# Reshaping an antibody against an RNA methyltransferase

Our target was an RNA methyltransferase from Metallibacterium: MCLGIPMQVVHGDEWSALCLADGSQRRVHMALVGAQDAGTWLLVQQDTAREVLSAAQAREIKQALAGVAAALRGETDLARYFGDLGSAPPRAPGH

Our starting antibody Fv, numbered sequentially along each chain, was: VH: QVQLVQSGAEVKKPGSSVKVSCKASGYTITDYAIEWVRQAPGQGLEWMGIISLDDDFIDYNQRFKGRVTITADESTSTAYMELSSLRSEDTAVYYCARSDVLKLLGFDLWGQGTLVTVSS VL: DIVMTQTPLSLSVTPGQPASISCRSSQSVPEVDGKYLLHWYLQKPGQSPQLLIYEASNRFSGVPDRFSGSGSGTDFTLKISRVEAEDVGVYYCMQRSSSTSTFGQGTKLEIK

Predicted complex (target, then binder):
């Protein structure tokens, strides 16, 4: 299973779009979702747009991805990344 | 030198076609696109279309209704714009410009322009 | 079709005085990563256009800090705090949508 990332359309048509995430550009295959307006959020997996996201869905996914990255860096207070995603934030792993 | 260099001025008759070249140099072409903009005498700027030099993504302003064809040759770092079925109102300076997705398609580098005159 | 309306279309300014140019879009200008797909260009006499401000408010490399851009939604403004002789030319705003790029009509700036 490949992890999808949220990206926004900058310019494109029903087949292909130039998209942006975190300062990185990517050309994205659009056949599954069709043409989308600039600013539209997409879930992108292996350079393919799998679905259209709401701004809220994209923010939640981006926040969760940031929390995983922070955990991998060894941060111990992850509450800010998982606030609305569960009843309690994950604790840093006991080693 | 980071630059876009365009082909020279052209004089054309109505009904013919023109093909303008735009050679890119001094930068990594796969990180950018080439876009075409024209300016009729004493008038503003009009967007014509976009091409990526590293693959065949192409899009056009629908106002030209299939009269414009944009192509590229990655091996020579050159983009081309061909406008067919020329009319007197197609007399304009034609610019190529580099667009940068990281500047949300701002045109941060422009060619010198190519004057195309359409006269009977 | 998206229409970009610039005001004024012509501006005559005494050197050292401020100038302000408005750009209004018929539709909301798209945002990516919290930044607007709206850019400003200057075309000096006899030259190609050059990028001045990108993403509504970011000065391009080498642009003097007397130039600033602001705005949101449908209304954007370019300001020059103190006009200099080298600022003469035509100023264009441009927005980008998924199907086209649209320029304003241009604002000609002259020195009194």
């Amino acid at each position: 299973m490949c992890l999808g990332i949220p990206m926004q359309v900058v310019h494109g048509d029903e087949w292909s779009a130039l998209c942006l995430a975190d300062g990185s550009q990517r050309r994205v295959h659009m056949a599954l979702v069709g043409a989308q307006d600039a600013g539209t959020w997409l879930l992108v997996q292996q350079d393919t747009a799998r679905e259209v996201l709401s701004a809220a869905q994209a923010r939640e996914i981006k926040q969760a991805l940031a929390g995983v990255a922070a955990a991998l860096r060894g941060e111990t207070d992850l509450a800010r990344y998982f606030g609305d995603l569960g009843s309690a934030p994950p604790r840093a792993p006991g080693h | 030198q980071v630059q876009l260099v365009q082909s020279g001025a052209e004089v054309k008759k109505p009904g013919s076609s023109v093909k303008v070249s735009c050679k890119a140099s001094g930068y990594t072409i796969t990180d950018y696109a080439i876009e075409w903009v024209r300016q009729a005498p004493g008038q503003g700027l009009e967007w014509m279309g976009i091409i990526s030099l590293d693959d065949d993504f192409i899009d056009y302003n629908q106002r030209f209704k299939g009269r414009v064809t944009i192509t590229a040759d990655e091996s020579t770092s050159t983009a081309y714009m061909e406008l067919s079925s020329l009319r007197s109102e197609d007399t304009a300076v034609y610019y190529c410009a580099r667009s940068d997705v990281l500047k949300l398609l701002g045109f941060d580098l422009w060619g010198q322009g190519t004057l195309v005159t359409v006269s009977s | 079709d998206i229409v970009m309306t610039q005001t004024p279309l012509s501006l005559s300014v005494t050197p050292g005085q401020p100038a302000s140019i408005s750009c209004r879009s018929s539709q909301s200008v798209p945002e990516v990563d919290g930044k607007y797909l709206l850019h400003w260009y200057l075309q000096k006499p006899g030259q190609s256009p050059q990028l001045l401000i990108y993403e509504a408010s970011n000065r391009f490399s080498g642009v003097p800090d007397r130039f600033s851009g602001s705005g949101s939604g449908t209304d954007f403004t370019l300001k020059i705090s103190r006009v200099e002789a080298e600022d003469v030319g035509v100023y264009y705003c441009m927005q980008r949508s998924s199907s086209t790029s649209t320029f304003g009509q241009g604002t000609k700036l002259e020195i009194k």

Every complex here was modelled and every binding outcome predicted, with nothing measured.

## Candidate 1

We began with heavy-chain V101Y/L102G and light-chain R96I, and computed binding went down sharply. Heavy-chain V101 had rested against target L18, L20 and Q25, and its neighbour L102 against target G23, while light-chain R96 grazed target H11. Tyrosine may have crowded that patch, but the candidate could not be placed reliably. The starting design remained the incumbent.

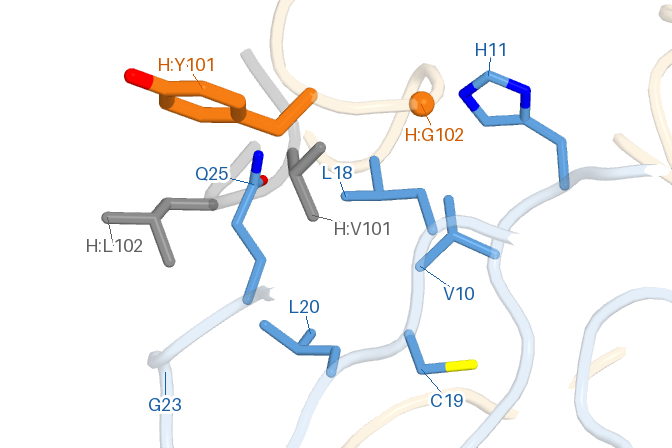
Heavy-chain V101Y/L102G, with old side chains gray and new ones orange, beside target L18, L20, G23 and Q25 in blue. Only one of the repeated predictions is pictured each time, with dashes for its possible hydrogen bonds; only those that persist from model to model count as bonds in the text.

## Candidate 2

Heavy-chain L105Y with light-chain P30W came out far behind in the prediction. The leucine had covered target V10 and H11, and the proline had met target A38. Large aromatic rings may have been hard to accommodate, although no dependable pose emerged to show it.

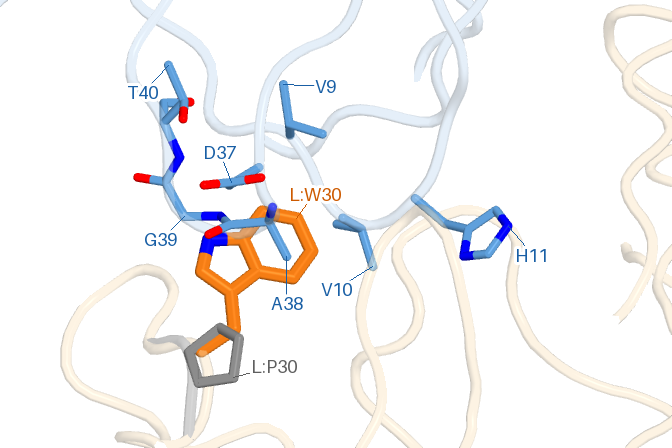
Light-chain P30W, laid onto the incumbent's pose near target D37, A38 and G39.

## Candidate 3

Next, heavy-chain S52A/F57W/V101M was predicted to bind worse. Alanine removed the hydroxyl that had hydrogen-bonded to target R27. Tryptophan enlarged a ring lying across target H11, G12, D13 and S16, and methionine lengthened the side chain facing target L18 and L20. Where they settled was uncertain.

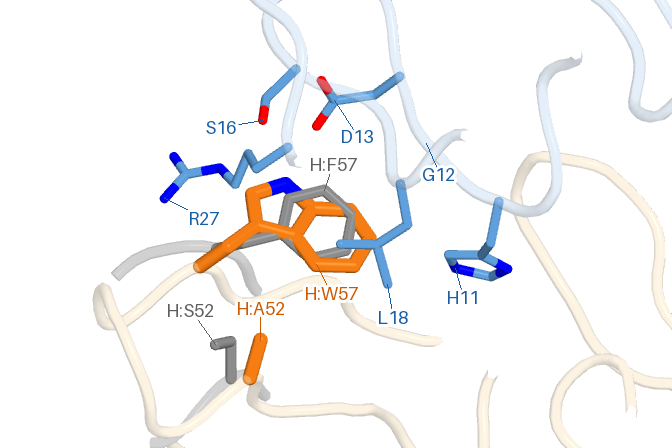
Heavy-chain S52A/F57W beside target H11, S16 and R27.

## Candidate 4

With heavy-chain V101Y and light-chain D33S, the predicted effect was strongly negative. The aspartate had made a backbone hydrogen bond to target Q8, which serine could in principle preserve, but the new geometry was unresolved. Tyrosine had now featured in two losses, casting suspicion on its bulk.

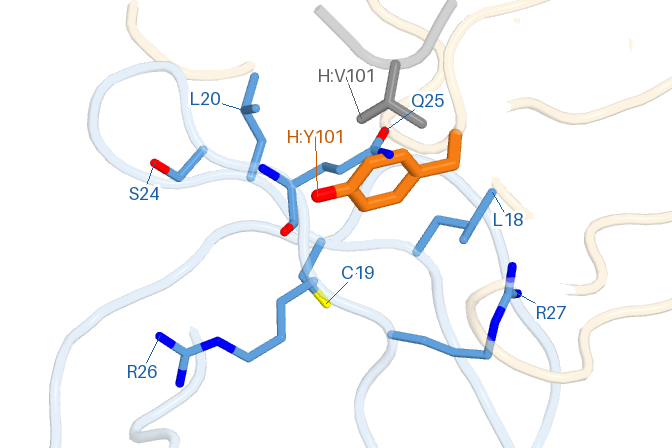
Heavy-chain V101Y, overlaid on the incumbent's pose near target L18, L20 and Q25.

## Candidate 5

Heavy-chain D31R/S52W/I58A made the modelled interaction much weaker. The aspartate had formed a backbone hydrogen bond to target Q25, the serine had bonded to target R27, and the isoleucine had skimmed target D13. Without a trustworthy pose, we could not separate charge reversal from added bulk or lost loop support.

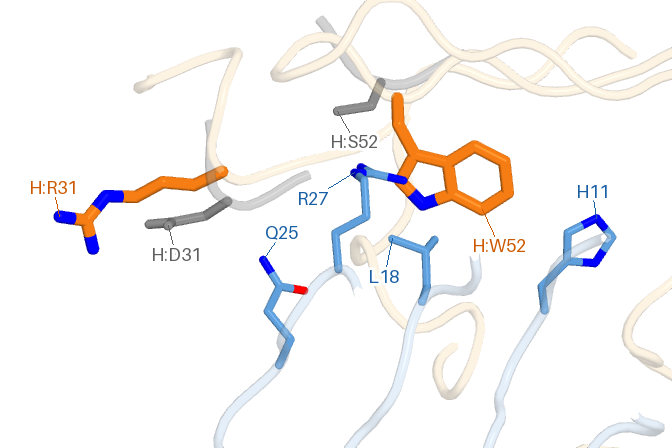
Heavy-chain D31R/S52W, laid onto the incumbent's pose beside target Q25 and R27.

## Candidate 6

Light-chain D33E/L37N was predicted to bind far worse. Glutamate kept the charge but lengthened the residue bonded to target Q8, while asparagine put a polar group at the fringe of target V10 and A38. Perhaps CDR-L1 lost its shape, though the complex was too uncertain to tell.

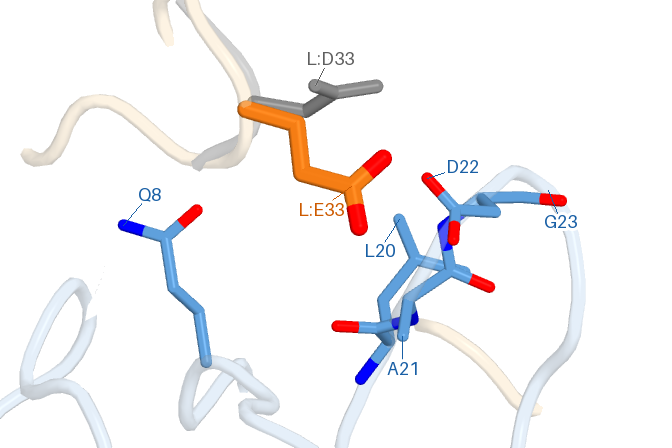
Light-chain D33E, overlaid on the incumbent's pose near target Q8, L20 and D22.

## Candidate 7

With heavy-chain D100E/L102R, computed binding went up, and this candidate became the incumbent. Arginine lay against target G23 just as leucine had, and neither acid at heavy-chain position 100 held a steady target contact. Meanwhile, heavy-chain S52 lost its hydrogen bond to target R27. So the contacts did not explain the gain.

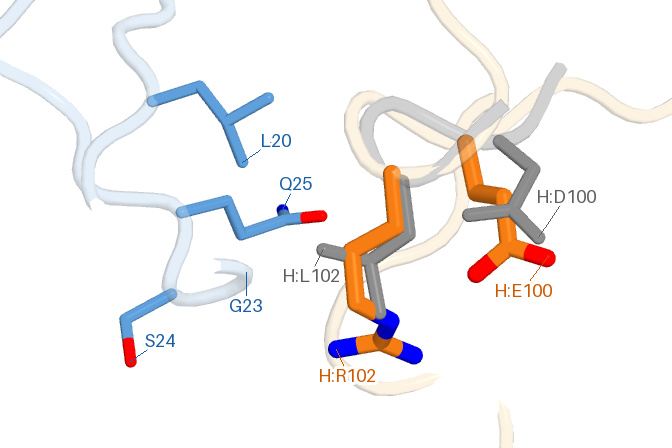
Heavy-chain D100E/L102R near target G23, S24 and Q25.

## Candidate 8

Heavy-chain A33L with light-chain D33N/R96H came out ahead in the prediction, and all three replacements were carried forward. Where arginine had only brushed target H11, histidine nestled against it and hydrogen-bonded to both it and the backbone of target V10. Leucine reached target L18, which alanine had not, and asparagine kept the backbone bond to target Q8.

Elsewhere, heavy-chain F57 picked up target A17, while heavy-chain L105 let go of target H11. Better polar pairing and hydrophobic coverage plausibly helped, but no single replacement could take the credit.

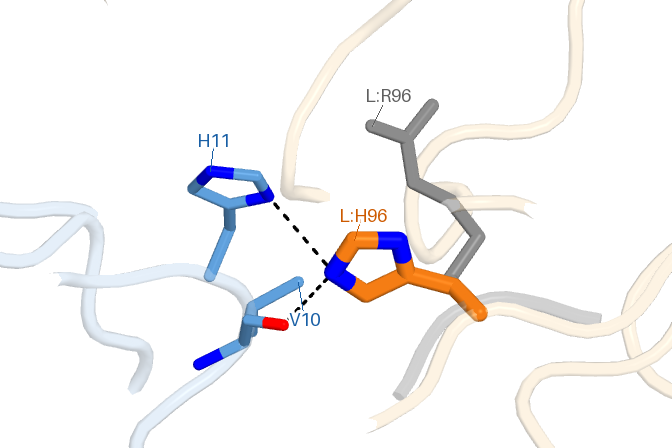
Light-chain R96H beside target V10 and H11.

## Candidate 9

For heavy-chain F57Y with light-chain P30M, the modelled interaction got much weaker. The phenylalanine had been touching target H11, S16, A17, L18 and R27, perhaps leaving little room for a hydroxyl. Losing proline beside target A38 might also have loosened CDR-L1. We had no reliable arrangement to check either idea.

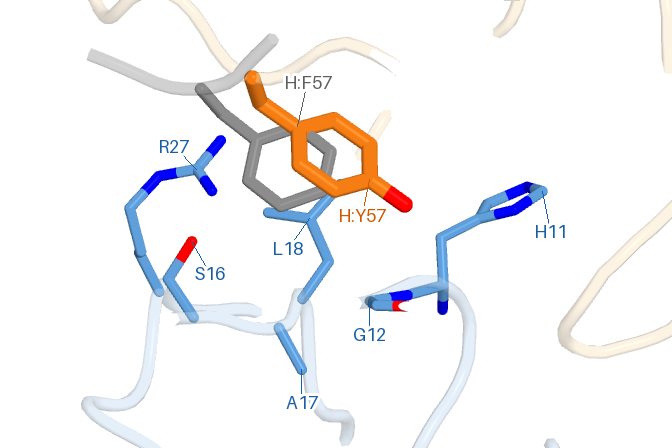
Heavy-chain F57Y among target H11, S16, A17, L18 and R27.

## Candidate 10

Heavy-chain V101I/L104F fell far behind in the prediction. The valine had fitted among target V10, L18, L20 and Q25, with the leucine at the edge of target V10 and L20. Both replacements stayed hydrophobic but added volume, so crowding was a reasonable guess, though the new contacts were undetermined.

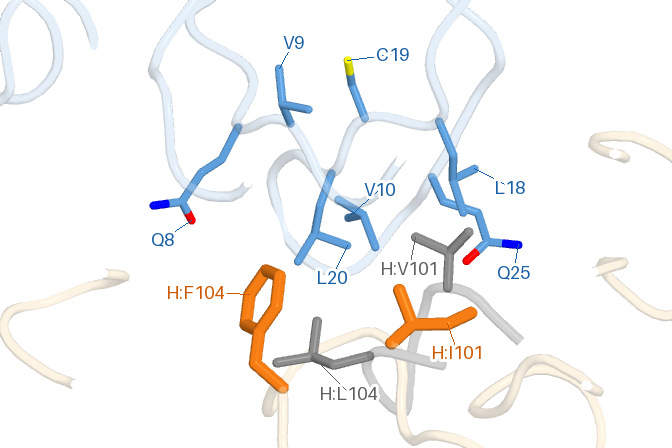
Heavy-chain V101I/L104F near target V10, L18, L20 and Q25.

## Candidate 11

Heavy-chain F57H/R102S with light-chain V32L had a negative predicted effect. Histidine traded phenylalanine's broad footprint for target D13 alone. Serine lost a hydrogen bond that arginine by then made to the backbone of target G23. Leucine kept target Q8 but left target V10 and L20 for G39.

Other contacts shifted too: heavy-chain D55 gained a salt bridge with target R27, while heavy-chain W47 lost target H11 and light-chain E31 lost its bond to target Q8. Apparently the losses outweighed the gains.

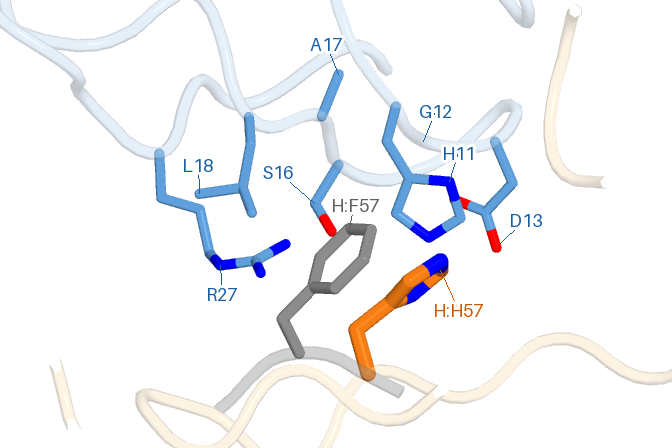
Heavy-chain F57H beside target H11, D13, S16 and L18.

## Candidate 12

Heavy-chain L53I/G106R was predicted to bind better and took over as the incumbent. Neither position engaged the target steadily, before or after. Heavy-chain D31 and F57 even stopped pressing against target Q25 and A17, respectively. An effect on loop shape was possible, but the contacts offered no explanation.

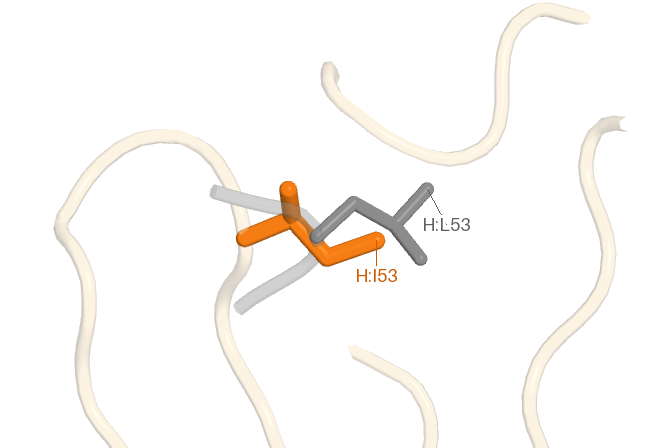
Heavy-chain L53I, with no target residue close enough to be drawn.

## Candidate 13

Heavy-chain D55N with light-chain L37Y sent computed binding steeply down. The aspartate had leaned on target L18 and R27, with a hydrogen bond to target Q25 and a backbone bond to target R27. Removing its charge near that arginine could have hurt, as could a larger ring near target V10 and A38. The candidate's placement remained doubtful.

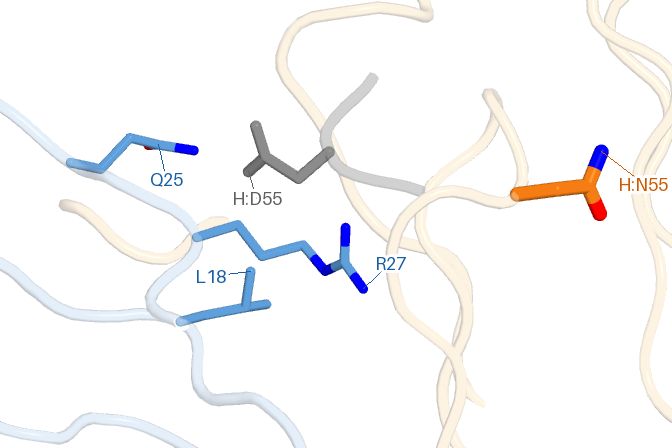
Heavy-chain D55N, laid onto the incumbent's pose beside target L18, Q25 and R27.

## Candidate 14

For light-chain V32D/S97N, the predicted effect was heavily negative. The valine had sat against target Q8 and V10, and the serine had made a backbone hydrogen bond to target H11. No convincing pose emerged, but burying a charge is generally costly, which made aspartate a plausible culprit.

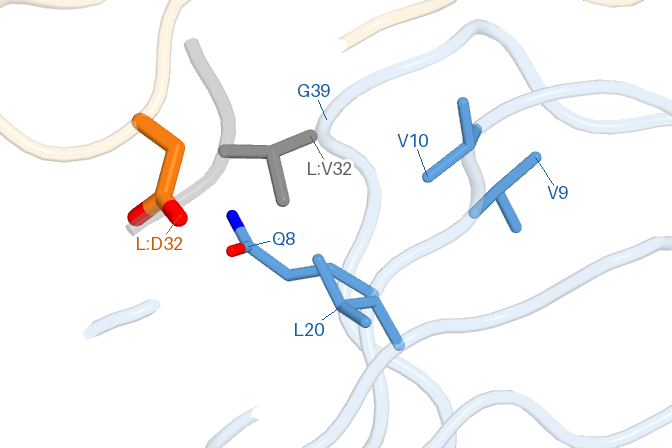
Light-chain V32D near target Q8, V10 and L20.

## Candidate 15

Heavy-chain L105W with light-chain S99N was predicted to bind much worse. Leucine had given target V10 a hydrophobic partner, while serine only grazed target G12. Tryptophan may have been too large, although its position could not be established.

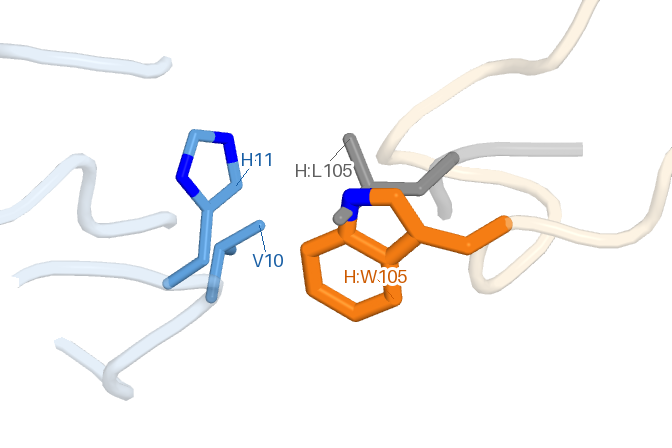
Heavy-chain L105W beside target V10 and H11.

## Candidate 16

With heavy-chain L105D and light-chain S99R, the modelled interaction became far weaker. Aspartate scarcely reached target V10, where leucine had rested. Arginine met target D13 and formed a salt bridge with target E14, and other light-chain contacts grew. However, heavy-chain F57 lost target S16, and heavy-chain D59 lost target H11. The new charge pair seemingly could not repay those losses.

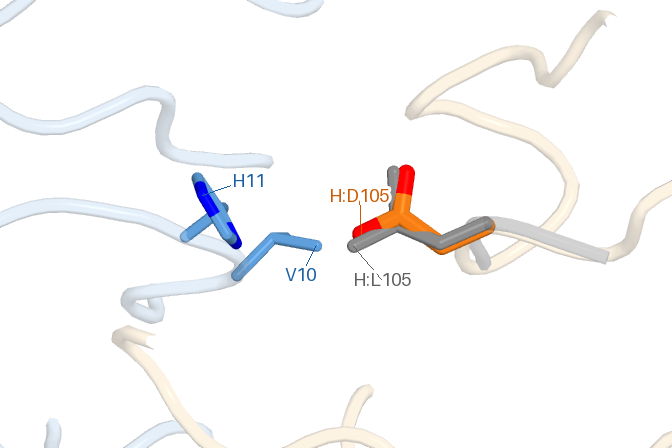
Heavy-chain L105D beside target V10 and H11.

## What the predictions favored

The best design was candidate 12, predicted to bind far better than the start. It carried heavy-chain A33L/L53I/D100E/L102R/G106R and light-chain D33N/R96H.

Its sequence was: VH: QVQLVQSGAEVKKPGSSVKVSCKASGYTITDYLIEWVRQAPGQGLEWMGIISIDDDFIDYNQRFKGRVTITADESTSTAYMELSSLRSEDTAVYYCARSEVRKLLRFDLWGQGTLVTVSS VL: DIVMTQTPLSLSVTPGQPASISCRSSQSVPEVNGKYLLHWYLQKPGQSPQLLIYEASNRFSGVPDRFSGSGSGTDFTLKISRVEAEDVGVYYCMQHSSSTSTFGQGTKLEIK

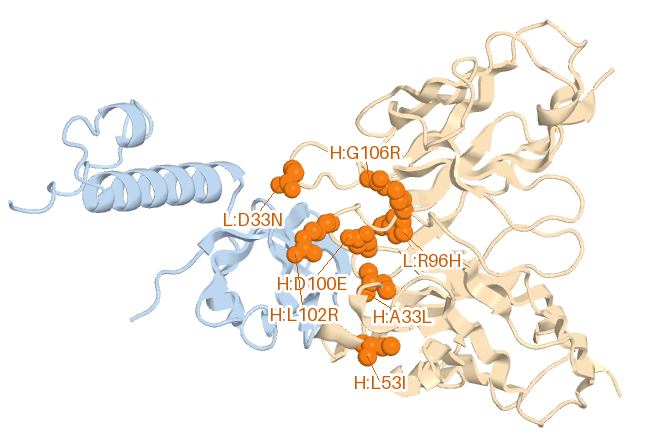
The whole final complex, with the target pale blue, the binder pale orange and side chains that differ from the start as orange spheres.

So what did this target want? Across target V10, L18 and L20, the predictions favored modest aliphatic side chains: heavy-chain L33, V101 and L105, and light-chain V32. Around target H11, they favored the hydrophobic surfaces of heavy-chain W47, I50 and F57, with hydrogen bonds from heavy-chain D59 and the backbones of light-chain S97 and S98. Light-chain H96 was retained, although its early bonds were not among the final contacts.

Around that core, the favored partners were largely polar: acidic heavy-chain D55 beside target Q25 and R27, long heavy-chain R102 reaching the backbone of target G23, and light-chain E31 and N33 making backbone bonds to target Q8. Light-chain P30 stayed against target A38.

Because replacements always came in groups, the warnings were tentative. The predictions disfavored candidates that enlarged heavy-chain V101, exchanged heavy-chain F57 for another ring, replaced light-chain P30, made heavy-chain L105 aromatic, or put an acid against target V10. Overall, they favored preserving a snug hydrophobic fit over gaining a salt bridge at its expense.